# A nanobody against arsenate reductase

The target was arsenate reductase (glutaredoxin) from Bacteria candidate phyla.

Target sequence: MNTEFTLWHNPRCTKSRETLQILKDNNKNPIIREYLKDKPSESEIFNILELLKIDTNNKNEVLTIVRQKEKFWNSENIILSELSAKEIIEKLGEFPKGIQRPICIKNNTIAVIGRPPENILPLL

Starting nanobody, numbered sequentially rather than by an antibody scheme: QVQLQESGGGLVQAGGSLRLSCAASGNISLRYVTGWYRQAPGKEREFVAAILGDGTLKYADSVKGRFTISRDNAKNTVYLQMNSLKPEDTAVYYCASLNIGYWGQGTQVTVSS

Predicted complex (target, then binder):
């Protein structure tokens, strides 16, 4: 599918809703990827990391898309500091609520995290 | 820890010029999507300029023709050349690696009349 924009979206997240509003205000009609409803595969997560230009072998870069303050890490006995970059990516596949949102994808070639939401402005 | 460091700010008279630099340390590359934003006191942060991975340049309407963004990949540094400065350009200027959402601490630009 040749779509101009896709948004990895959580409707309960203010930053995600604000980013969607910026797209709408600029007459864009993004495909909405509700990654919490339709859990992404590891392959899909690797693809989003590649679009973000994150080195999947660099733990510090991978951690930029991890919601590290989520309480479920503790309740699942996952200590992010003890994991390799690859192990963190595997955990994001198991626990997609650990993935940072929103992620705005342009032309399936460039992605930007909308935190703050105005970070997507250069893509417009 | 990843750090972005802005430099080159200062006090300048209206009509003058400044060149801001943004240098990245660690494994962060400024080659993909790098932008400049600014924030005046009591105002929201606003987009100024960006350079995309394919070299595409984007500017806010308020700075077109006066500001030029450029990148030196060998130095992992992005520049903002600011010419014909006006008092309304007074703000803290921030660079950001937008693909991963990292921001610098900012550099003050003050344009006196």
């Amino acid at each position: 599918m040749n779509t101009e924009f896709t948004l990895w979206h959580n409707p309960r997240c203010t930053k995600s809703r604000e980013t969607l509003q910026i797209l709408k205000d600029n007459n864009k009609n993004p495909i909405i990827r509700e990654y919490l409803k339709d859990k992404p595969s590891e392959s899909e997560i690797f693809n989003i990391l590649e679009l973000l230009k994150i080195d999947t072998n660099n733990k510090n870069e991978v951690l930029t898309i991890v919601r590290q303050k989520e309480k479920f890490w503790n309740s699942e006995n996952i200590i992010l500091s003890e994991l390799s970059a690859k192990e963190i990516i595997e955990k994001l596949g198991e626990f997609p609520k650990g993935i940072q949102r929103p992620i705005c994808i342009k032309n399936n070639t460039i992605a930007v995290i909308g935190r703050p939401p105005e970070n997507i402005l250069p893509l417009l | 820890q990843v750090q972005l460091q802005e430099s080159g700010g200062g006090l300048v008279q209206a009509g003058g010029s400044l060149r801001l630099s943004c240098a990245a340390s660690g494994n962060i590359s400024l080659r993909y999507v790098t932008g400049w934003y600014r924030q005046a006191p009591g105002k929201e942060r606003e987009f100024v300029a960006a350079i995309l991975g394919d070299g595409t340049l984007k500017y806010a309407d308020s700075v077109k023709g006066r500001f030029t963004i450029s990148r030196d990949n060998a130095k992992n540094t992005v520049y903002l050349q600011m010419n014909s400065l006006k008092p309304e350009d007074t703000a803290v200027y921030y660079c950001a690696s937008l693909n991963i959402g990292y921001w610098g601490q900012g550099t003050q630009v003050t344009v006196s009349s």

Every structure and outcome here was computed rather than measured, so effects on binding are at best plausible guesses.

## The loops facing target V112, P122 and K53

The first design changed L to R at position 98, in the binder's CDR3, and ranked worse than the start. The leucine had rested against target V112, N119 and P122. With arginine the binder could not be placed reliably, perhaps because this largely nonpolar patch offered little to a positive charge.

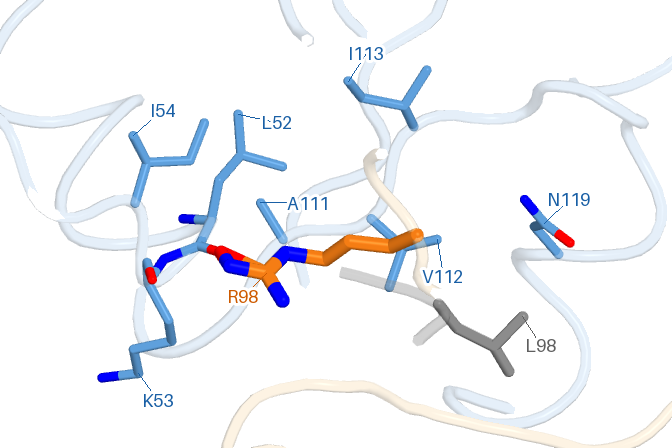
L to R at position 98 near target V112, I113 and N119, with the old side chain gray, the new one orange and target residues blue. The close-ups each come from a single predicted structure, whose polar contacts are dashed; a bond that most other predictions lack is treated as absent in the text.

With A to Y at position 50, in CDR2, predicted affinity decreased. The small alanine had sat against target P122, and the tyrosine version found no dependable binding position. There was probably too little room for a ring.

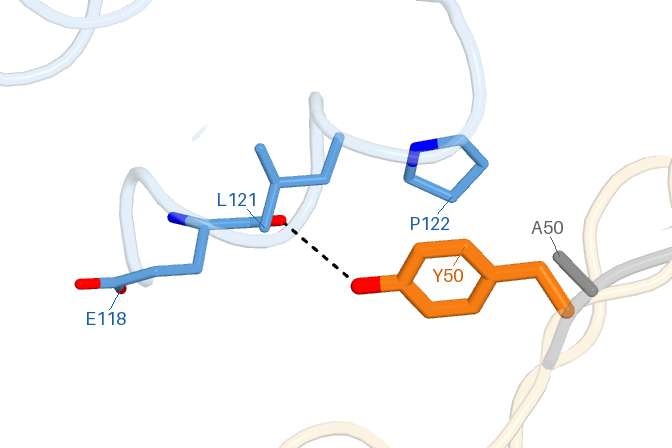
A to Y at position 50, near target E118, L121 and P122.

Next came Y to K at position 32, in CDR1, together with L to Y at position 98. The modelled interaction got weaker. Binder Y32 had leaned on target K53, so the pair risked both charge repulsion there and crowding at target V112. The resulting complex was too uncertain to say which mattered.

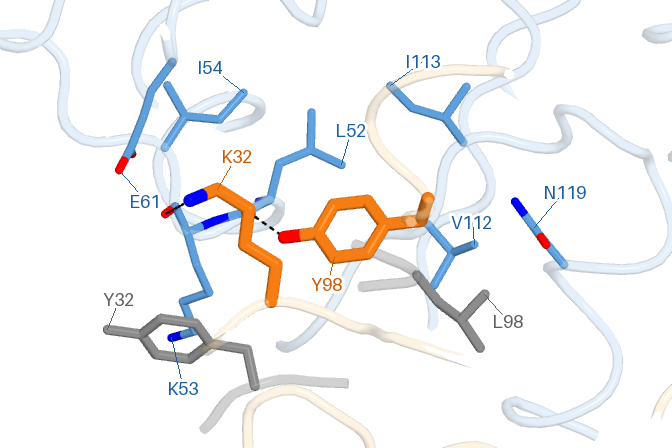
Y to K at position 32 and L to Y at position 98, with target K53, V112 and N119.

N to F at position 99, in CDR3, ranked worse. The asparagine had made a hydrogen bond to the backbone of target L52. A phenylalanine side chain cannot supply that bond, which may be why the binder's placement became uncertain.

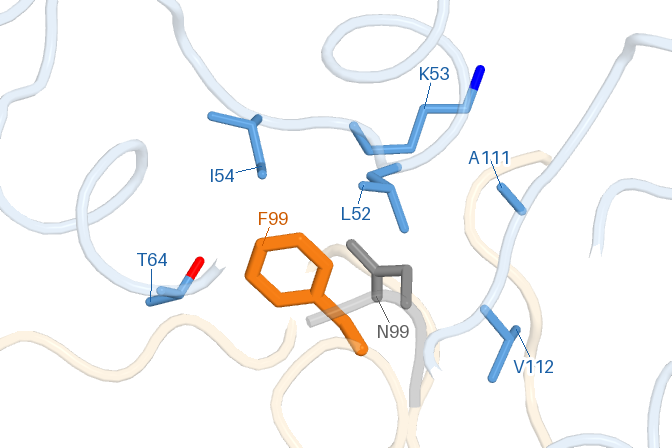
N to F at position 99, near target L52, K53 and I54.

## CDR2 and the rim of the interface

Predicted affinity increased with D to E at position 54, in CDR2. Neither residue touched the target consistently, so the contacts did not explain the gain. This became the best design so far, and later designs carried E54.

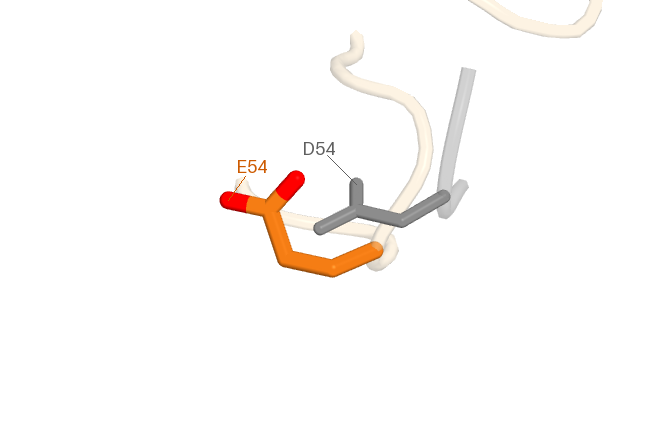
D to E at position 54, with no target residue close enough to draw.

A to F at position 50 ranked far worse than that design. Alanine's snug contact with target P122 gave way to an unreliable complex. Rings had now fared poorly here with and without a hydroxyl, which pointed to size as the likely problem.

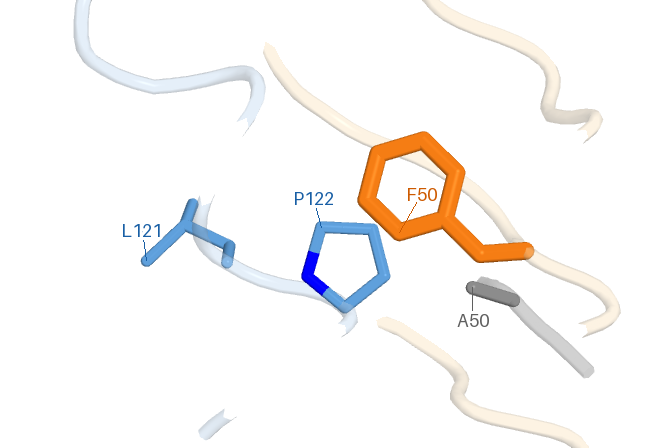
A to F at position 50, beside target L121 and P122.

Changing Y to Q at position 32 weakened the modelled interaction. Tyrosine's ring had offered a broad surface to target K53, whereas glutamine kept no lasting contact. Binder N27 and I28 picked up contacts with target N58, N60 and E61, but these apparently did not compensate.

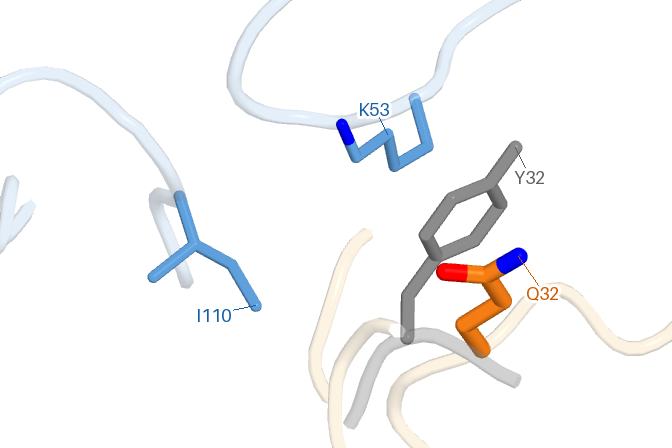
Y to Q at position 32, near target K53 and I110.

One design combined V to N at position 33, in CDR1, with K to E at position 58, in CDR2. Predicted affinity fell sharply. Binder V33 had touched target I110, while binder K58 had lain against target P122 and hydrogen-bonded to the backbone of L124, the target's last residue. No trustworthy complex emerged. Lost hydrophobic contact or a negative charge near the target's terminus could each have contributed.

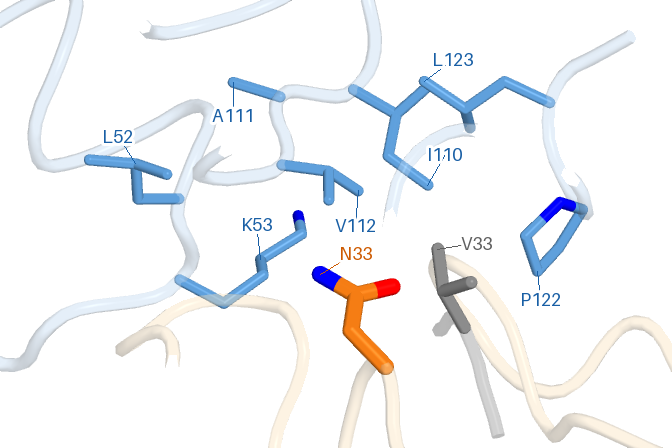
V to N at position 33, near target I110, V112 and P122.

Y to N at position 102, at the end of CDR3, ranked worse. The tyrosine had covered target T64, on a helix, and the shorter asparagine seemed unable to reach it, although framework Y37 of the binder gained contact with target E118.

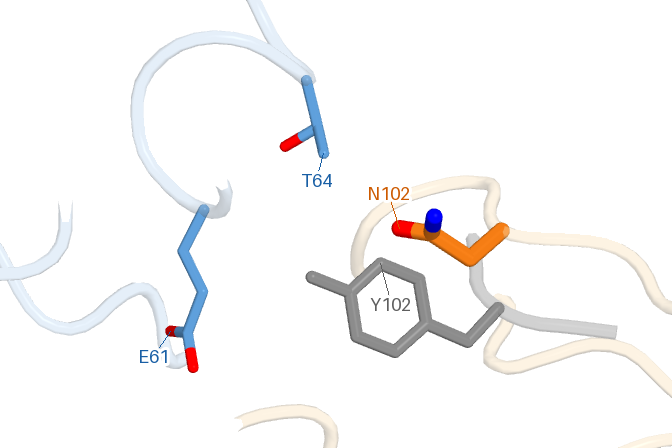
Y to N at position 102, near target E61 and T64.

Predicted affinity also decreased with Y to F at position 32. Both rings lay against target K53, so the contacts left this unexplained. The tyrosine hydroxyl may have suited these polar surroundings, though no hydrogen bond from it was seen.

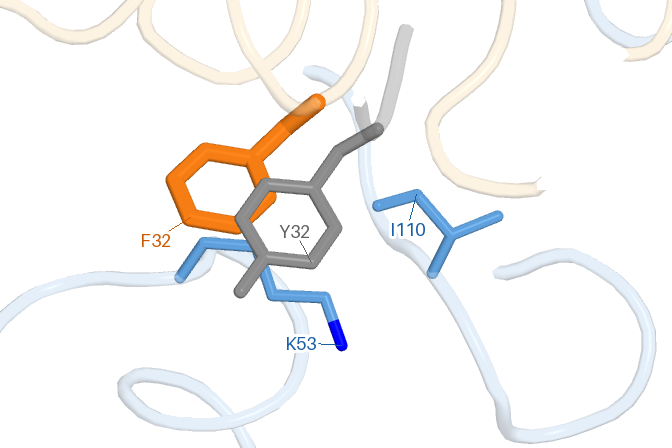
Y to F at position 32, beside target K53 and I110.

## Contacts with the target's backbone

With N to D at position 99, the modelled interaction got much weaker. The hydrogen bond to the backbone of target L52 could no longer be traced, as the whole placement was in doubt. Aspartate has nearly asparagine's shape but is charged and cannot donate a side-chain hydrogen bond, suggesting that the amide itself mattered.

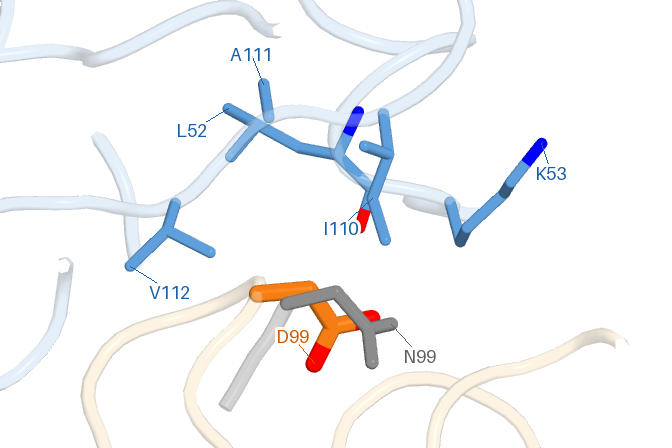
N to D at position 99, near target L52, K53 and V112.

K to W at position 58 and N to L at position 99 together ranked far worse. Both mutations put hydrophobic groups where the binder had bonded to the target's backbone, at L124 and L52 respectively. The binder found no clear position, and the two effects could not be separated.

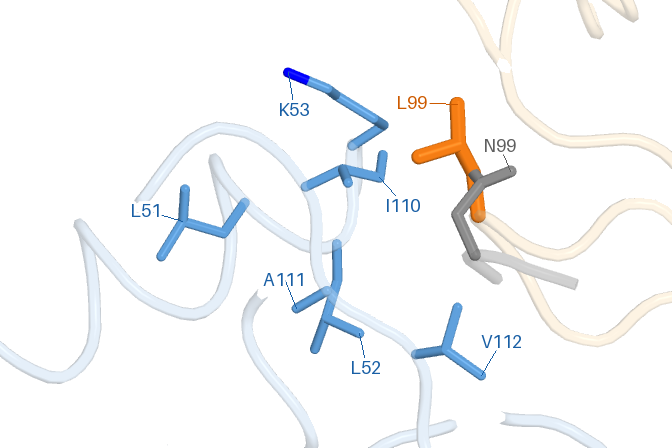
N to L at position 99, with the variant laid onto the earlier design's pose, near target L52, K53 and V112.

On its own, K to S at position 58 lowered predicted affinity. Serine only grazed target P122 and lost the bond to target L124. The binder shifted, bringing its N27 and I28 against target N58, N60 and E61. Lysine's reach and charged tip had probably helped to anchor the original position.

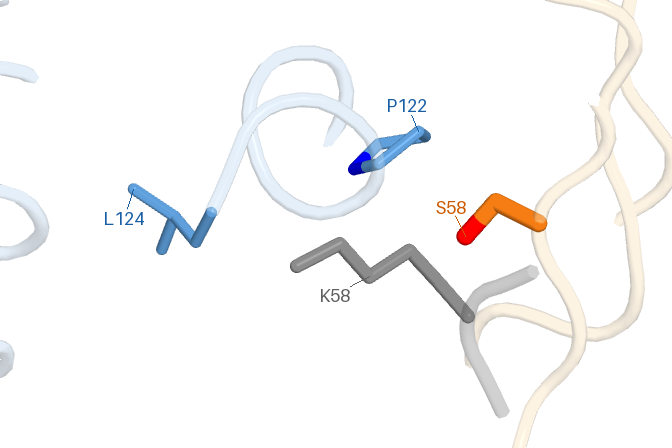
K to S at position 58, near target P122 and L124.

## Around the helix bearing target E61 and T64

The next design paired G to N at position 55, in CDR2, with I to K at position 100, in CDR3, and the modelled interaction got stronger. Binder I100 had touched target I54. The lysine instead lay along target E61 and T64 and formed a salt bridge with E61. Binder I28 and S29 also engaged that glutamate, and binder Y37 gained contact with target E118.

Position 55 made no regular contact before or after. The salt bridge was thus a plausible explanation, but neither mutation was tested alone. Both were carried forward in the best design so far.

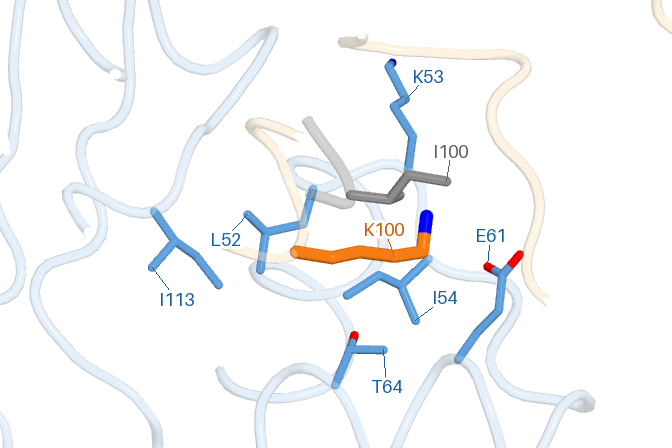
I to K at position 100, with target I54, E61 and T64.

Y to F at position 102 left the ranking about the same. Either ring covered target T64, so, given the earlier asparagine result, the ring seemed to matter more than its hydroxyl. The tyrosine stayed.

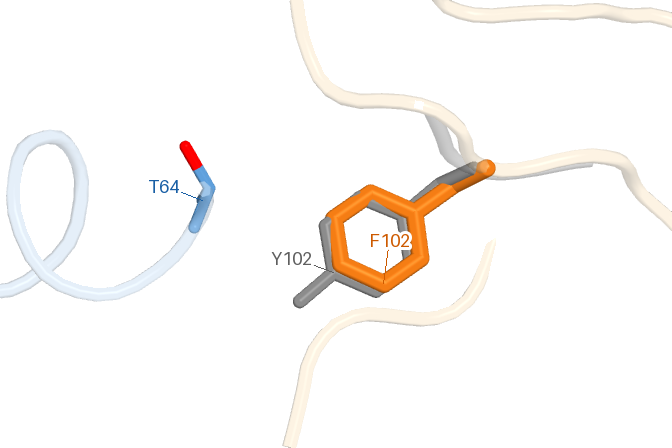
Y to F at position 102, beside target T64.

Predicted affinity dropped steeply with S to Y at position 29, in CDR1, plus K to M at position 58. The backbone of binder S29 had hydrogen-bonded to target E61, and binder K58 to the backbone of target P122. The new complex was unreliable. Tyrosine may have disturbed the loop, and methionine lacks lysine's charged tip, but neither could be singled out.

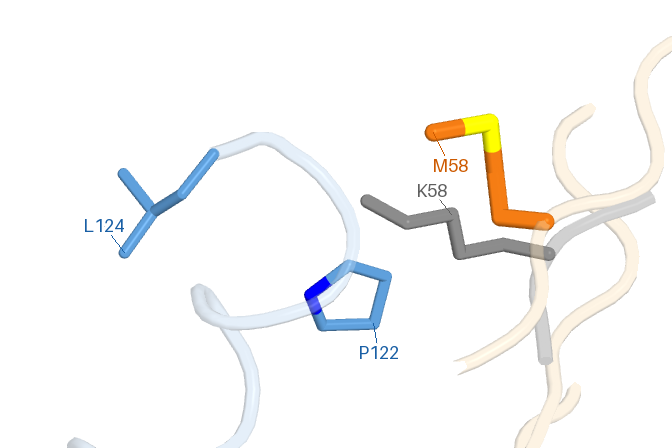
K to M at position 58, near target P122 and L124.

## Along the strand from target I110 to I113

G to S at position 101, in CDR3, ranked better. Glycine had only brushed target I113, R115 and N119. Serine settled against I113 and hydrogen-bonded to the backbone of R115, probably filling a small gap. Binder V33 also gained contact with target K53, and binder L52 with target L123. This became the best design so far.

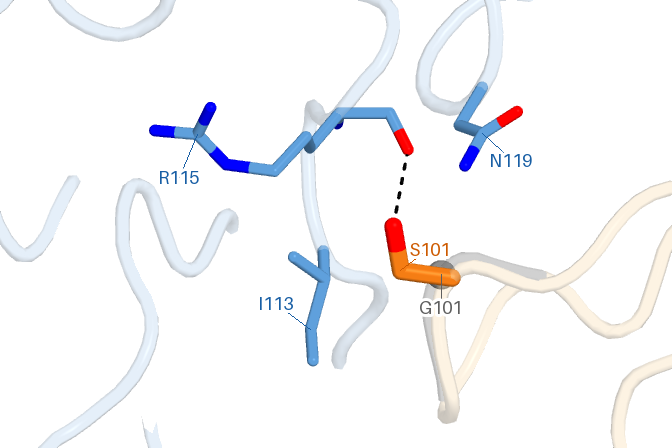
G to S at position 101, with target I113, R115 and N119.

With V to D at position 33, the modelled interaction got weaker. Valine had touched target K53 and I110, and aspartate kept the I110 contact while forming a salt bridge with K53. Elsewhere, however, binder K100 lost its bridge to target E61, and binder L52 traded target L123 for I110. Binder K58 lost its bond to target L124 and came near the like-charged target K106. The new charge pair apparently cost more than it contributed.

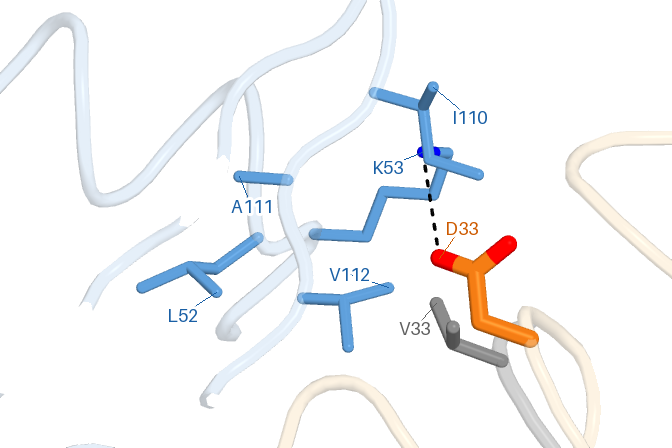
V to D at position 33, near target K53, I110 and V112.

L to Q at position 98 ranked far worse. Like leucine, glutamine touched target V112 and N119 and kept a backbone-to-backbone hydrogen bond with target I113. Yet binder V33 lost target K53, binder L52 lost target L123, and the salt bridge from binder K100 to target E61 disappeared. A polar amide in this hydrophobic spot may have unsettled the wider interface.

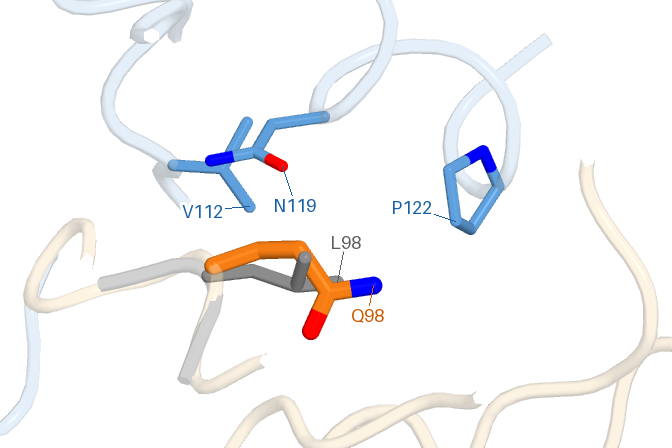
L to Q at position 98, with target V112, N119 and P122.

## The whole interface

The best design overall carried D to E at position 54, G to N at position 55, I to K at position 100 and G to S at position 101. It ranked far better than the start, and its interface was predicted with confidence.

Final sequence: QVQLQESGGGLVQAGGSLRLSCAASGNISLRYVTGWYRQAPGKEREFVAAILGENTLKYADSVKGRFTISRDNAKNTVYLQMNSLKPEDTAVYYCASLNKSYWGQGTQVTVSS

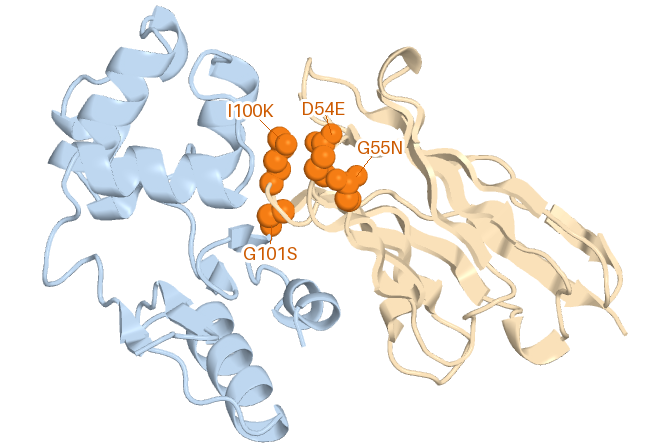
The whole final complex, with the target pale blue, the binder pale orange and side chains that differ from the start as orange spheres.

The predictions favored a compact hydrophobic centre, with binder L98 against target V112, V33 against target I110 and a small A50 against target P122. Binder F47 and L52 also covered that proline, though neither was varied. Around this centre they favored polar groups that reached the target's backbone: binder N99 to target L52, S101 to target R115, and K58 to target P122 and L124.

At the edges, they favored tyrosine at binder position 32 against target K53 and an aromatic ring at position 102 over target T64. Lysine at position 100 complemented target E61, though it was only tested alongside N55, and the benefit of binder E54 remained unexplained.

The predictions argued against rings at binder position 50, polar or charged replacements at 33 and 98, losing the amide at 99, and shortening the lysine at 58. Even a new salt bridge was unfavorable when it came at the expense of contacts elsewhere.